Researcher: The target is an invasion associated locus B family protein from Pseudohoeflea suaedae, and the binder is a nanobody. Residues are numbered sequentially along each chain as shown.

Target sequence: MRDRLTMSRLIAAAIVAITSALPTTLRAEDSNGASAITEVHGDWTVSCRQAKGRAKDATDSAAKTLCTMSQQQVTDKRQHVISMELRLLDGQLRGALVMPFGLALAAGTSLQIDKAESMGPLPFSTCLPAGCIVPVVVTSAQLAALRSGQQLSVNATALSKQPVLLSISLKGFAATYDRLTALAAE
Starting nanobody, the first template: QVQLVESGGGLVQAGDSLRLSCAASGLDVSTANVGWFRQAPGREREFVASIDSSGETFYGTDSVKGRFAISRDNAKNTMYLQMNSLKPEDTAVYYCAASEYPGRFLLFDYWGQGTQVTVSS

The two are predicted to dock like this:
Amino acid sequence: MRDRLTMSRLIAAAIVAITSALPTTLRAEDSNGASAITEVHGDWTVSCRQAKGRAKDATDSAAKTLCTMSQQQVTDKRQHVISMELRLLDGQLRGALVMPFGLALAAGTSLQIDKAESMGPLPFSTCLPAGCIVPVVVTSAQLAALRSGQQLSVNATALSKQPVLLSISLKGFAATYDRLTALAAE
Amino acid sequence: QVQLVESGGGLVQAGDSLRLSCAASGLDVSTANVGWFRQAPGREREFVASIDSSGETFYGTDSVKGRFAISRDNAKNTMYLQMNSLKPEDTAVYYCAASEYPGRFLLFDYWGQGTQVTVSS
Repeated sequence: MRDRLTMSRLIAAAIVAITSALPTTLRAEDSNGASAITEVHGDWTVSCRQAKGRAKDATDSAAKTLCTMSQQQVTDKRQHVISMELRLLDGQLRGALVMPFGLALAAGTSLQIDKAESMGPLPFSTCLPAGCIVPVVVTSAQLAALRSGQQLSVNATALSKQPVLLSISLKGFAATYDRLTALAAE
Repeated sequence: QVQLVESGGGLVQAGDSLRLSCAASGLDVSTANVGWFRQAPGREREFVASIDSSGETFYGTDSVKGRFAISRDNAKNTMYLQMNSLKPEDTAVYYCAASEYPGRFLLFDYWGQGTQVTVSS
């Protein structure tokens, strides 16, 4: 089976690759007829879809906009290095890091915004075809730090026991978060 | 609020089949990313199968591919895992999971309580 987790919604990925220098909004209809939006802000992307479904559960069957903000890092050969995906769930920013394979999962992952206090270790939840998942719940204080920060350092341990340091750019995080909240409110 | 409730687990013999069900409320299975995971005692939770919002299916290891099939019934707002040719190593608690959010990865926000599947030799 192909690794669909890294290639899902190719429309959004292709748009991001072409227009990464400036915010660009494109609309596309996915295979079930729902509208899609993709915007790039710095090193971050917000992607949204309209949830237009059947009136099965009655109370929330009306159209709603569901948005995710993300950053994906790949090598020059398009191999996944690290990704982060976040969404507003129950009023809180939540999601996951998608970490590379080959890590000592029992050691967990520690996060640090610039030179602030380290957070964690956070446990790995499971591994998917695209990588191993570390769930993240962002507190209000952490959100403020992410919005004003430059770099999120991600520390893990390789199976060899050597330290692994990865980083996630926060360039465009604040703008992307503002769009995430604005688009979710529409 | 979203709830996922698994059923259909039990004790079976090697070679038997079972179908697990996951009834959803508070989200629409037809437009969600949905999936099944399993956890055997003392092991990490393992990805089994999923259907994304576009209807494409994904399977974890080669050991389940060809034996297990994920499906959904949109009218009943229910997803299924058909498990054929069961082996003792399939013994685990099986969890269904779902998310309505877009993304490049099948990340799951909601989880069921799990249903036990035990396969005796």

The structures discussed here are computed models, and whether each change helps or hurts binding is likewise a computed prediction that no experiment has confirmed.

The first variant is Y101R, which puts a long, positively charged side chain in place of an aromatic one in CDR3. What does Tyr101 do in the template, and what happens without it?

Modeller: In the template, the ring of Tyr101 lies against the target's Leu66, Arg87 and Leu89, and its side chain hydrogen-bonds to the backbone of the target's Leu88. The predicted effect of Y101R is strongly negative, so the template stays as it is. The model no longer places Arg101 with confidence, which leaves no new contacts to read. A likely reason is charge: arginine brings a positive group close to the target's own Arg87 and gives up the aromatic surface that covered the two leucines.

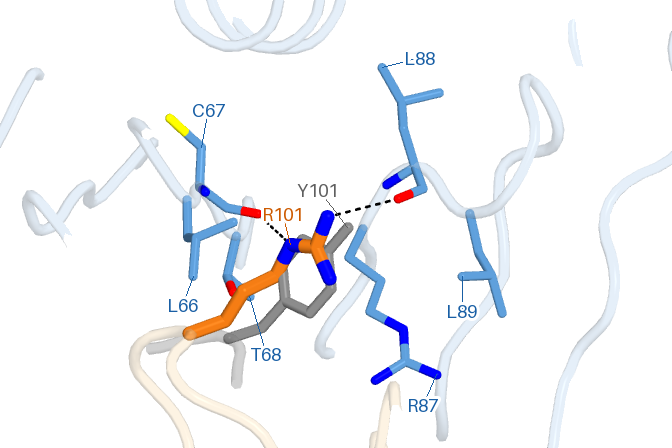
Close-up of Y101R, with the old side chain in gray, the new one in orange, and target residues including Leu66, Arg87 and Leu89 in blue. These views use one predicted model apiece and draw its polar contacts as dashes; the text counts only contacts that most of the models share.

Researcher: Next is R104P, also in CDR3. This one removes a charged side chain and puts in a compact, rigid one. What is Arg104 holding on to?

Modeller: Its side chain hydrogen-bonds to the target's Gln72 and rests against it, while its backbone hydrogen-bonds to the target's Glu85. The variant scores above the template in spite of losing those bonds, and it becomes the new template. Pro104 now sits against Glu85. The contacts alone don't account for the gain. One possible inference is that proline's rigidity steadies the loop, which could be worth more than the arginine's polar contacts.

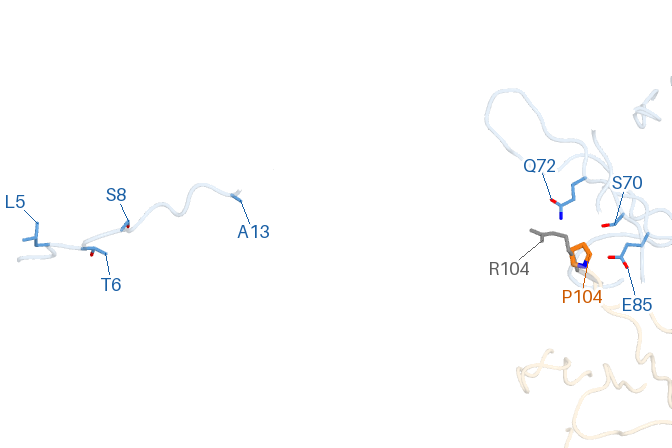
Close-up of R104P, with the target's Ser70, Gln72 and Glu85 among the residues drawn.

Researcher: On that template, take G26N + Y101Q. The first mutation is in CDR1, and the second returns to Tyr101 with a polar, uncharged side chain. Does either old residue matter to the interface?

Modeller: Gly26 has no lasting contact with the target. Tyr101 still covers Leu66, Arg87 and Leu89 and bonds to the backbone of Leu88. Predicted binding is greatly reduced, and the template is kept. Neither new residue is placed reliably. Because the two mutations come together, the loss can't be assigned to one of them, though losing the aromatic ring at 101 is a plausible contributor.

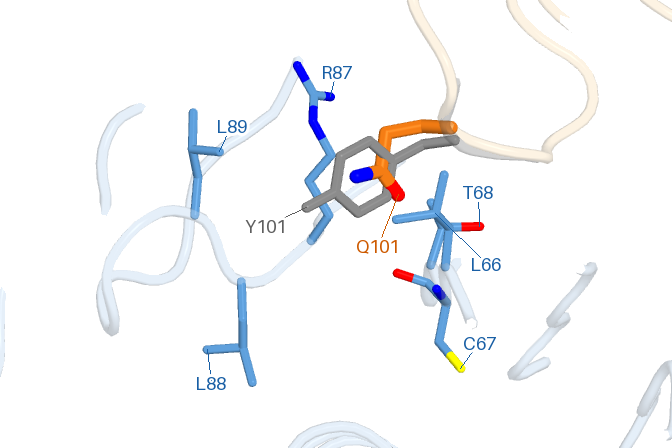
Close-up of Y101Q from the variant G26N + Y101Q, with the target's Leu66, Arg87, Leu88 and Leu89 among the residues drawn.

Researcher: G103H adds a bulky ring where the CDR3 loop has no side chain at all. What is near Gly103?

Modeller: Only the target's Glu85, and the contact is marginal. Predicted affinity decreases sharply with histidine, so this mutation isn't carried forward. The model finds no dependable position for His103. Size is the simplest inference: a glycine this close to the target may leave little room for a side chain.

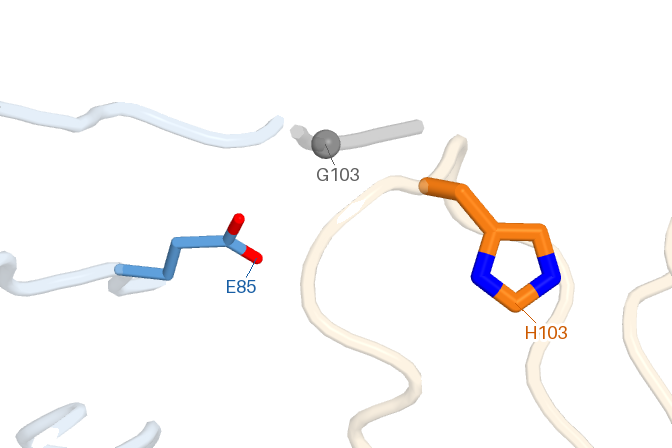
Close-up of G103H laid onto the earlier design's pose, with the target's Glu85 drawn.

Researcher: L106F exchanges one hydrophobic CDR3 side chain for a larger, aromatic one. How does Leu106 meet the target?

Modeller: It only grazes the target's Leu128. The variant scores below the template, a plain loss but not a collapse, and the template is unchanged. Phe106 makes the same slight contact with Leu128, so the contacts don't explain the result. The extra bulk may fit less well, but that is a guess.

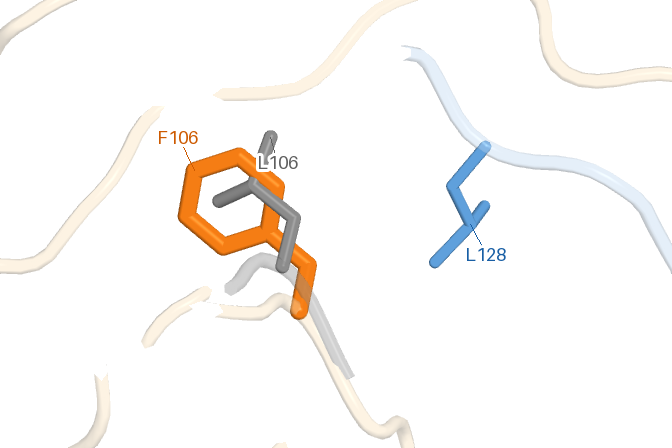
Close-up of L106F beside the target's Leu128.

Researcher: Now Y101G + L106F, which repeats that phenylalanine and strips the side chain from position 101. What is at stake?

Modeller: Tyr101 supplies its packing against Leu66, Arg87 and Leu89 and its bond to the backbone of Leu88, while Leu106 has its slight touch on Leu128. The predicted effect is strongly negative, and the pair is dropped. Neither replacement is confidently positioned. L106F alone already lowers the prediction, but less severely, so Y101G probably adds to the damage. Glycine has no side chain to cover the target's leucines.

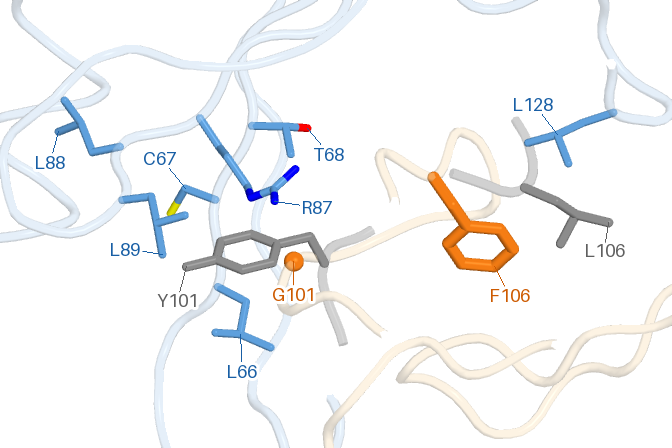
Close-up of Y101G + L106F, with the target's Leu66, Arg87, Leu89 and Leu128 among the residues drawn.

Researcher: L27Y + P104G changes CDR1 and also tests the proline now at 104. What do those two residues contribute?

Modeller: Leu27 comes only marginally near the target's Ala55, and Pro104 rests against Glu85. Predicted binding drops by a large margin, and the template stands. Neither Tyr27 nor Gly104 has a trustworthy placement. The mutations aren't separated, so the cause remains open. Glycine is more flexible than proline, which would fit the idea that a stiff residue helps at 104, but this variant doesn't prove it.

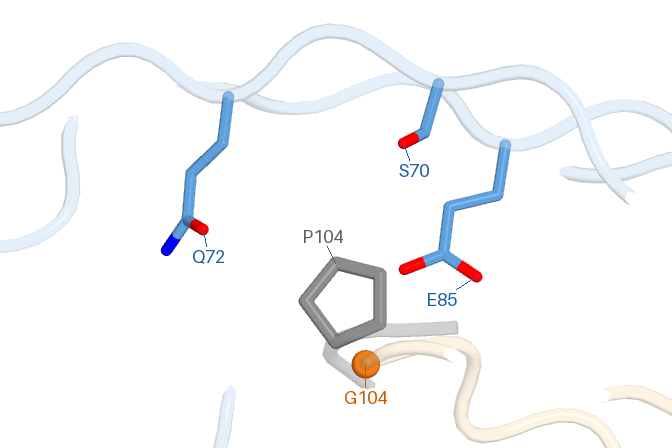
Close-up of P104G from the variant L27Y + P104G, with the target's Ser70, Gln72 and Glu85 drawn.

Researcher: G103K revisits the glycine, this time with a positive charge that might attract the target's Glu85. Does the charge change the picture?

Modeller: Gly103 has only that faint contact with Glu85 to begin with. The lysine variant scores far below the template, which again remains in place, and Lys103 can't be positioned with confidence. An opposite charge nearby evidently isn't enough in the prediction. The inference from size still fits, since lysine, like histidine, needs space that glycine doesn't.

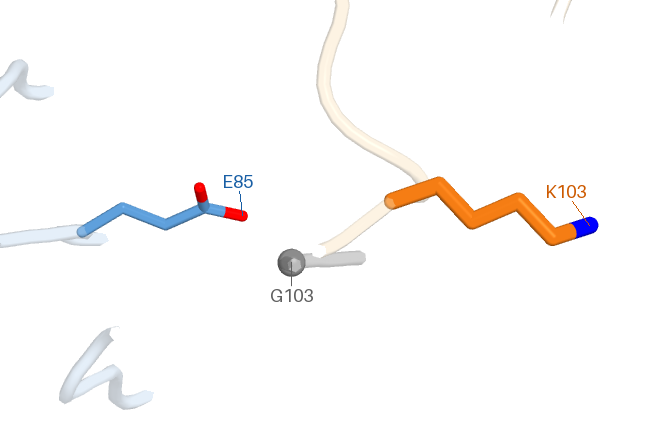
Close-up of G103K laid onto the earlier design's pose, with the target's Glu85 drawn.

Researcher: Y101F keeps the ring and removes only the hydroxyl group. Which of Tyr101's contacts should that affect?

Modeller: The hydrogen bond to the backbone of Leu88 depends on the side chain's hydroxyl, whereas the packing against Leu66, Arg87 and Leu89 depends on the ring. Predicted binding is essentially unchanged, so the template keeps its tyrosine. Phe101 retains all three packing contacts and loses the hydrogen bond. This suggests that the aromatic surface counts for more here than the polar group at its tip.

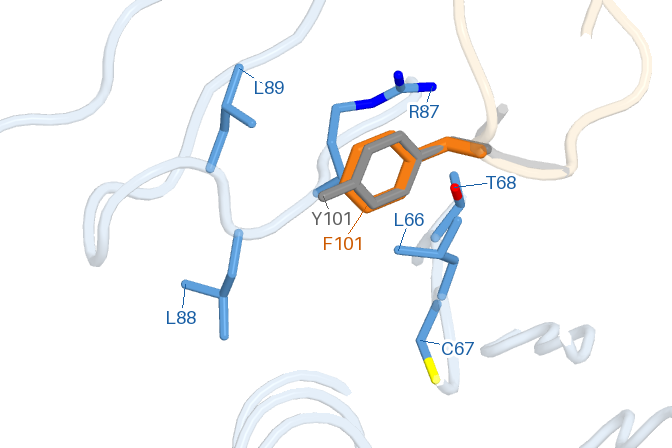
Close-up of Y101F, with the target's Leu66, Arg87, Leu88 and Leu89 among the residues drawn.

Researcher: F105N replaces a large hydrophobic CDR3 side chain with a small polar one. What surrounds Phe105?

Modeller: A mostly polar patch of the target. Phe105 lies against Gln72, His80, Ser83, Glu85, Val98 and Ala130, and its backbone hydrogen-bonds to Glu85. Predicted affinity increases with asparagine, and this variant becomes the template. The side chain of Asn105 hydrogen-bonds to Ser83 and Glu85, the backbone bond to Glu85 survives, and contact with Val98 and Ala130 remains. Nearby, Pro104 gains contact with Ser70 and Gln72, and the binder's Asp109 now packs against Arg87. The likely reason is polarity: asparagine can bond with polar neighbors that phenylalanine could only press against.

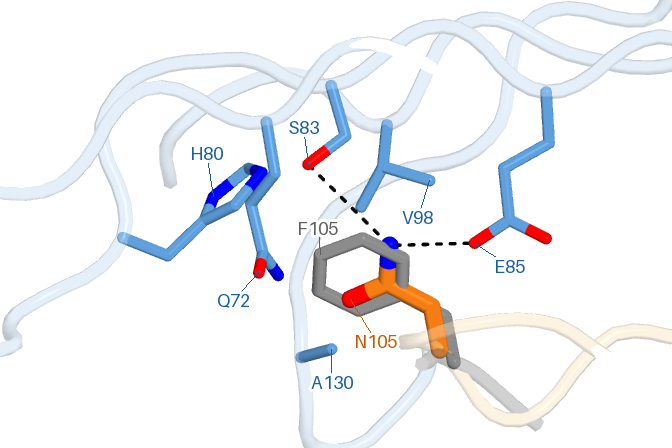
Close-up of F105N, with the target's Gln72, Ser83, Glu85, Val98 and Ala130 among the residues drawn.

Researcher: S54K + E100D pairs a new positive charge in CDR2 with a shorter acidic side chain in CDR3. What are Ser54 and Glu100 doing?

Modeller: Ser54 makes slight contact with the target's Asn32. Glu100 does more: its backbone bonds to Arg49, its side chain forms a salt bridge with Lys64, and it packs against Leu66. The predicted effect of the pair is positive, and both mutations enter the template. The binder shifts on the target. Asp100 keeps its contacts with Arg49 and Leu66 but pairs with Arg54 instead of Lys64, and the binder's Tyr110 gains a hydrogen bond to Arg54. In exchange, the binder's Asp28, Asn74 and Asn77 lose their contacts with Arg54. Lys54 has no lasting contact with the target. The new salt bridge may help, but the mutations were not tested apart, so neither can claim the gain.

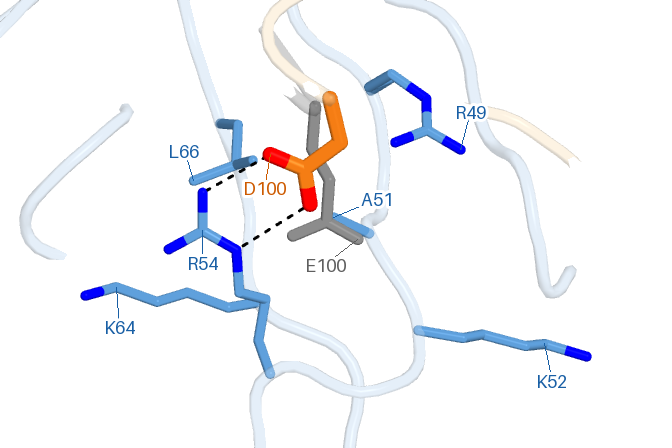
Close-up of E100D from the variant S54K + E100D, with the target's Arg49, Arg54, Lys64 and Leu66 among the residues drawn.

Researcher: Y101P + L107W puts proline at 101 and a much larger aromatic side chain at 107. What does Leu107 touch?

Modeller: Leu107 packs against the target's Glu85, Ala96 and Ile133, and Tyr101 has the same contacts as before. Predicted binding is heavily reduced, so the template is retained, with no reliable placement for either new residue. Proline lacks the aromatic ring and tryptophan is much bulkier than leucine. Either change could be responsible, and the variant can't tell them apart.

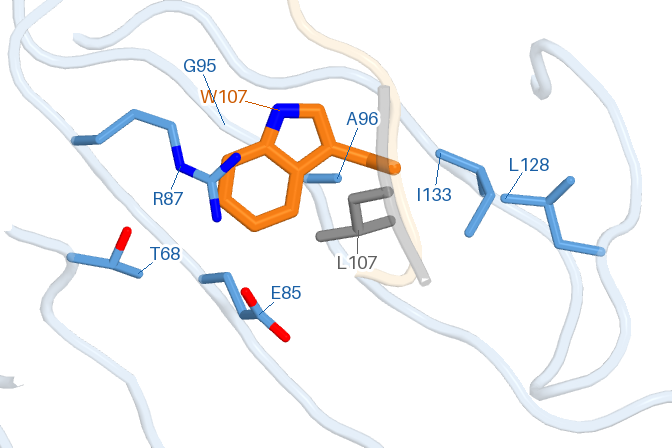
Close-up of L107W from the variant Y101P + L107W, laid onto the earlier design's pose, with the target's Glu85, Ala96 and Ile133 among the residues drawn.

Researcher: D100R reverses the charge at position 100. How does that sit with the neighboring target residues?

Modeller: Asp100 forms the salt bridge with Arg54, bonds to Arg49 through its backbone and packs against Leu66. With arginine there, the variant scores far below the template and is set aside. Arg100 isn't confidently placed. Charge offers a straightforward inference: a positive side chain would face the target's Arg54 where a negative one had paired with it.

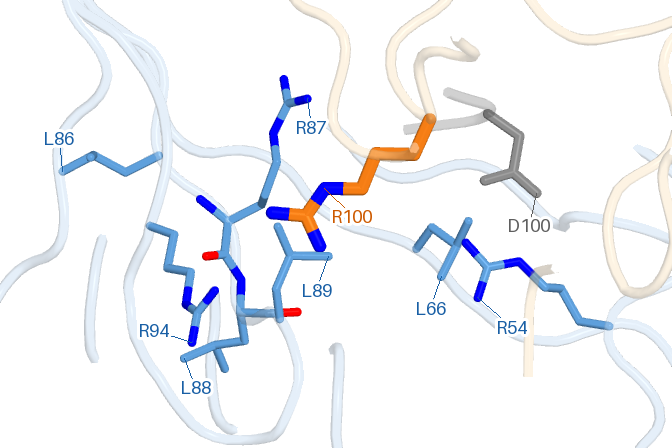
Close-up of D100R laid onto the earlier design's pose, with the target's Arg54, Leu66 and Arg87 among the residues drawn.

Researcher: G103K comes up again, now on a template that carries Asn105, Lys54 and Asp100. Does the new setting make lysine acceptable?

Modeller: Gly103 still has no more than a slight contact with Glu85. The predicted effect is again strongly negative, and glycine stays. Lys103 remains without a confident position. The same inference holds: the changed surroundings don't seem to create room for a side chain.

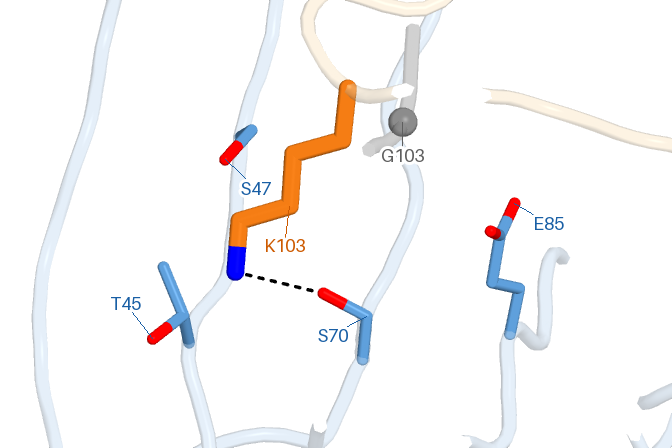
Close-up of G103K on the later template, with the target's Ser47, Ser70 and Glu85 among the residues drawn.

Researcher: E56Y + D100S changes a CDR2 residue and swaps the aspartate for a small, neutral side chain. What could be lost?

Modeller: Glu56 has no lasting contact with the target, while Asp100 has its salt bridge with Arg54 and its contacts with Arg49 and Leu66. Predicted affinity falls steeply, and the template is untouched. Neither Tyr56 nor Ser100 is placed with confidence. Serine can't form a salt bridge, which may matter, but E56Y could also contribute.

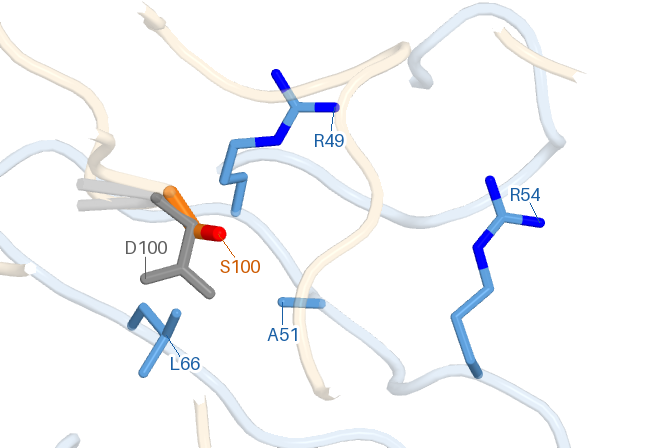
Close-up of D100S from the variant E56Y + D100S, with the target's Arg49, Arg54 and Leu66 among the residues drawn.

Researcher: D28T removes a negative charge from CDR1. Is Asp28 still engaged after the earlier shift in pose?

Modeller: Only lightly, through a slight contact with the target's Lys52. Even so, predicted binding is strongly reduced, and aspartate is kept. The model gives Thr28 no dependable position. Losing a negative charge near a lysine is a reasonable inference, though so slight a contact doesn't fully explain so large a drop.

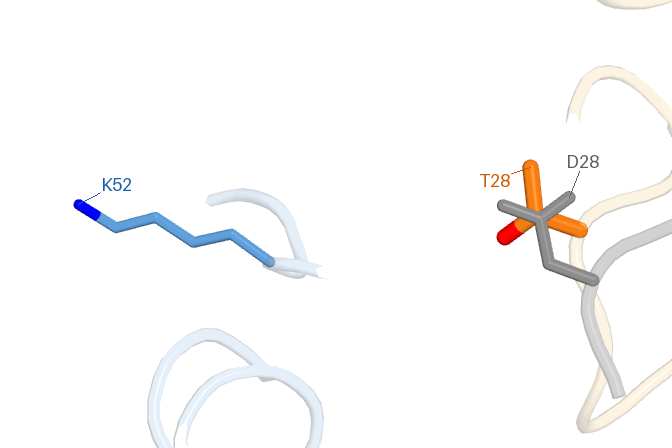
Close-up of D28T, with the target's Lys52 drawn.

Researcher: Which design stands as the overall best, and how does it compare with the start?

Modeller: It is the template formed by S54K + E100D, which also carries R104P and F105N. Its predicted binding is far above that of the starting nanobody, and its modelled interface is confident.

Final nanobody: QVQLVESGGGLVQAGDSLRLSCAASGLDVSTANVGWFRQAPGREREFVASIDSKGETFYGTDSVKGRFAISRDNAKNTMYLQMNSLKPEDTAVYYCAASDYPGPNLLFDYWGQGTQVTVSS

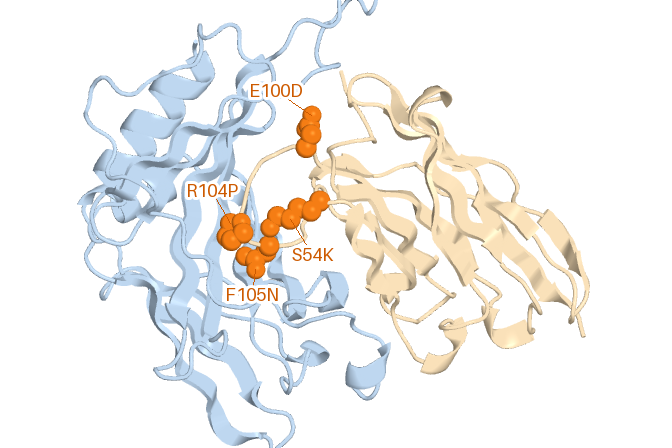
The whole final complex, with the target in pale blue, the binder in pale orange, and the side chains that differ from the start (Lys54, Asp100, Pro104 and Asn105) as orange spheres.

Researcher: What does this target want from a binder, then?

Modeller: The predictions favor a CDR3-centered interface with a different kind of side chain at each position. Position 101 wants an aromatic ring over the target's Leu66, Arg87 and Leu89. Tyrosine and phenylalanine score alike, while arginine fails alone, and glutamine, glycine and proline fail in combination with other mutations. Position 100 favors an acidic residue near Arg54. Arginine is clearly unfavorable there, and serine is doubtful because it was tested only alongside E56Y.

Position 103 should stay glycine, since both histidine and lysine are strongly disfavored. At 104, proline is preferred to arginine, and glycine looks poor, though only together with L27Y. At 105, asparagine suits the polar surroundings of Glu85 better than phenylalanine does. Leucine is the safer choice at 106. It also remains at 107, where it meets Glu85, Ala96 and Ile133, but tryptophan there was never tested alone. In CDR1, the predictions favor keeping Asp28. Lys54 belongs to the best design, but its own contribution is unknown.

Other contacts look important in the model but were never varied: Pro102 against the strand around Cys48 to Thr68, Asp109 paired with Arg87, and the framework's Phe37 and Phe47 against Leu128 and Pro129. Preserving them is prudent rather than proven. Above all, the predictions advise against adding bulk at Gly103, giving up the ring at 101, or placing positive charge at 100 or 101, close to the target's arginines.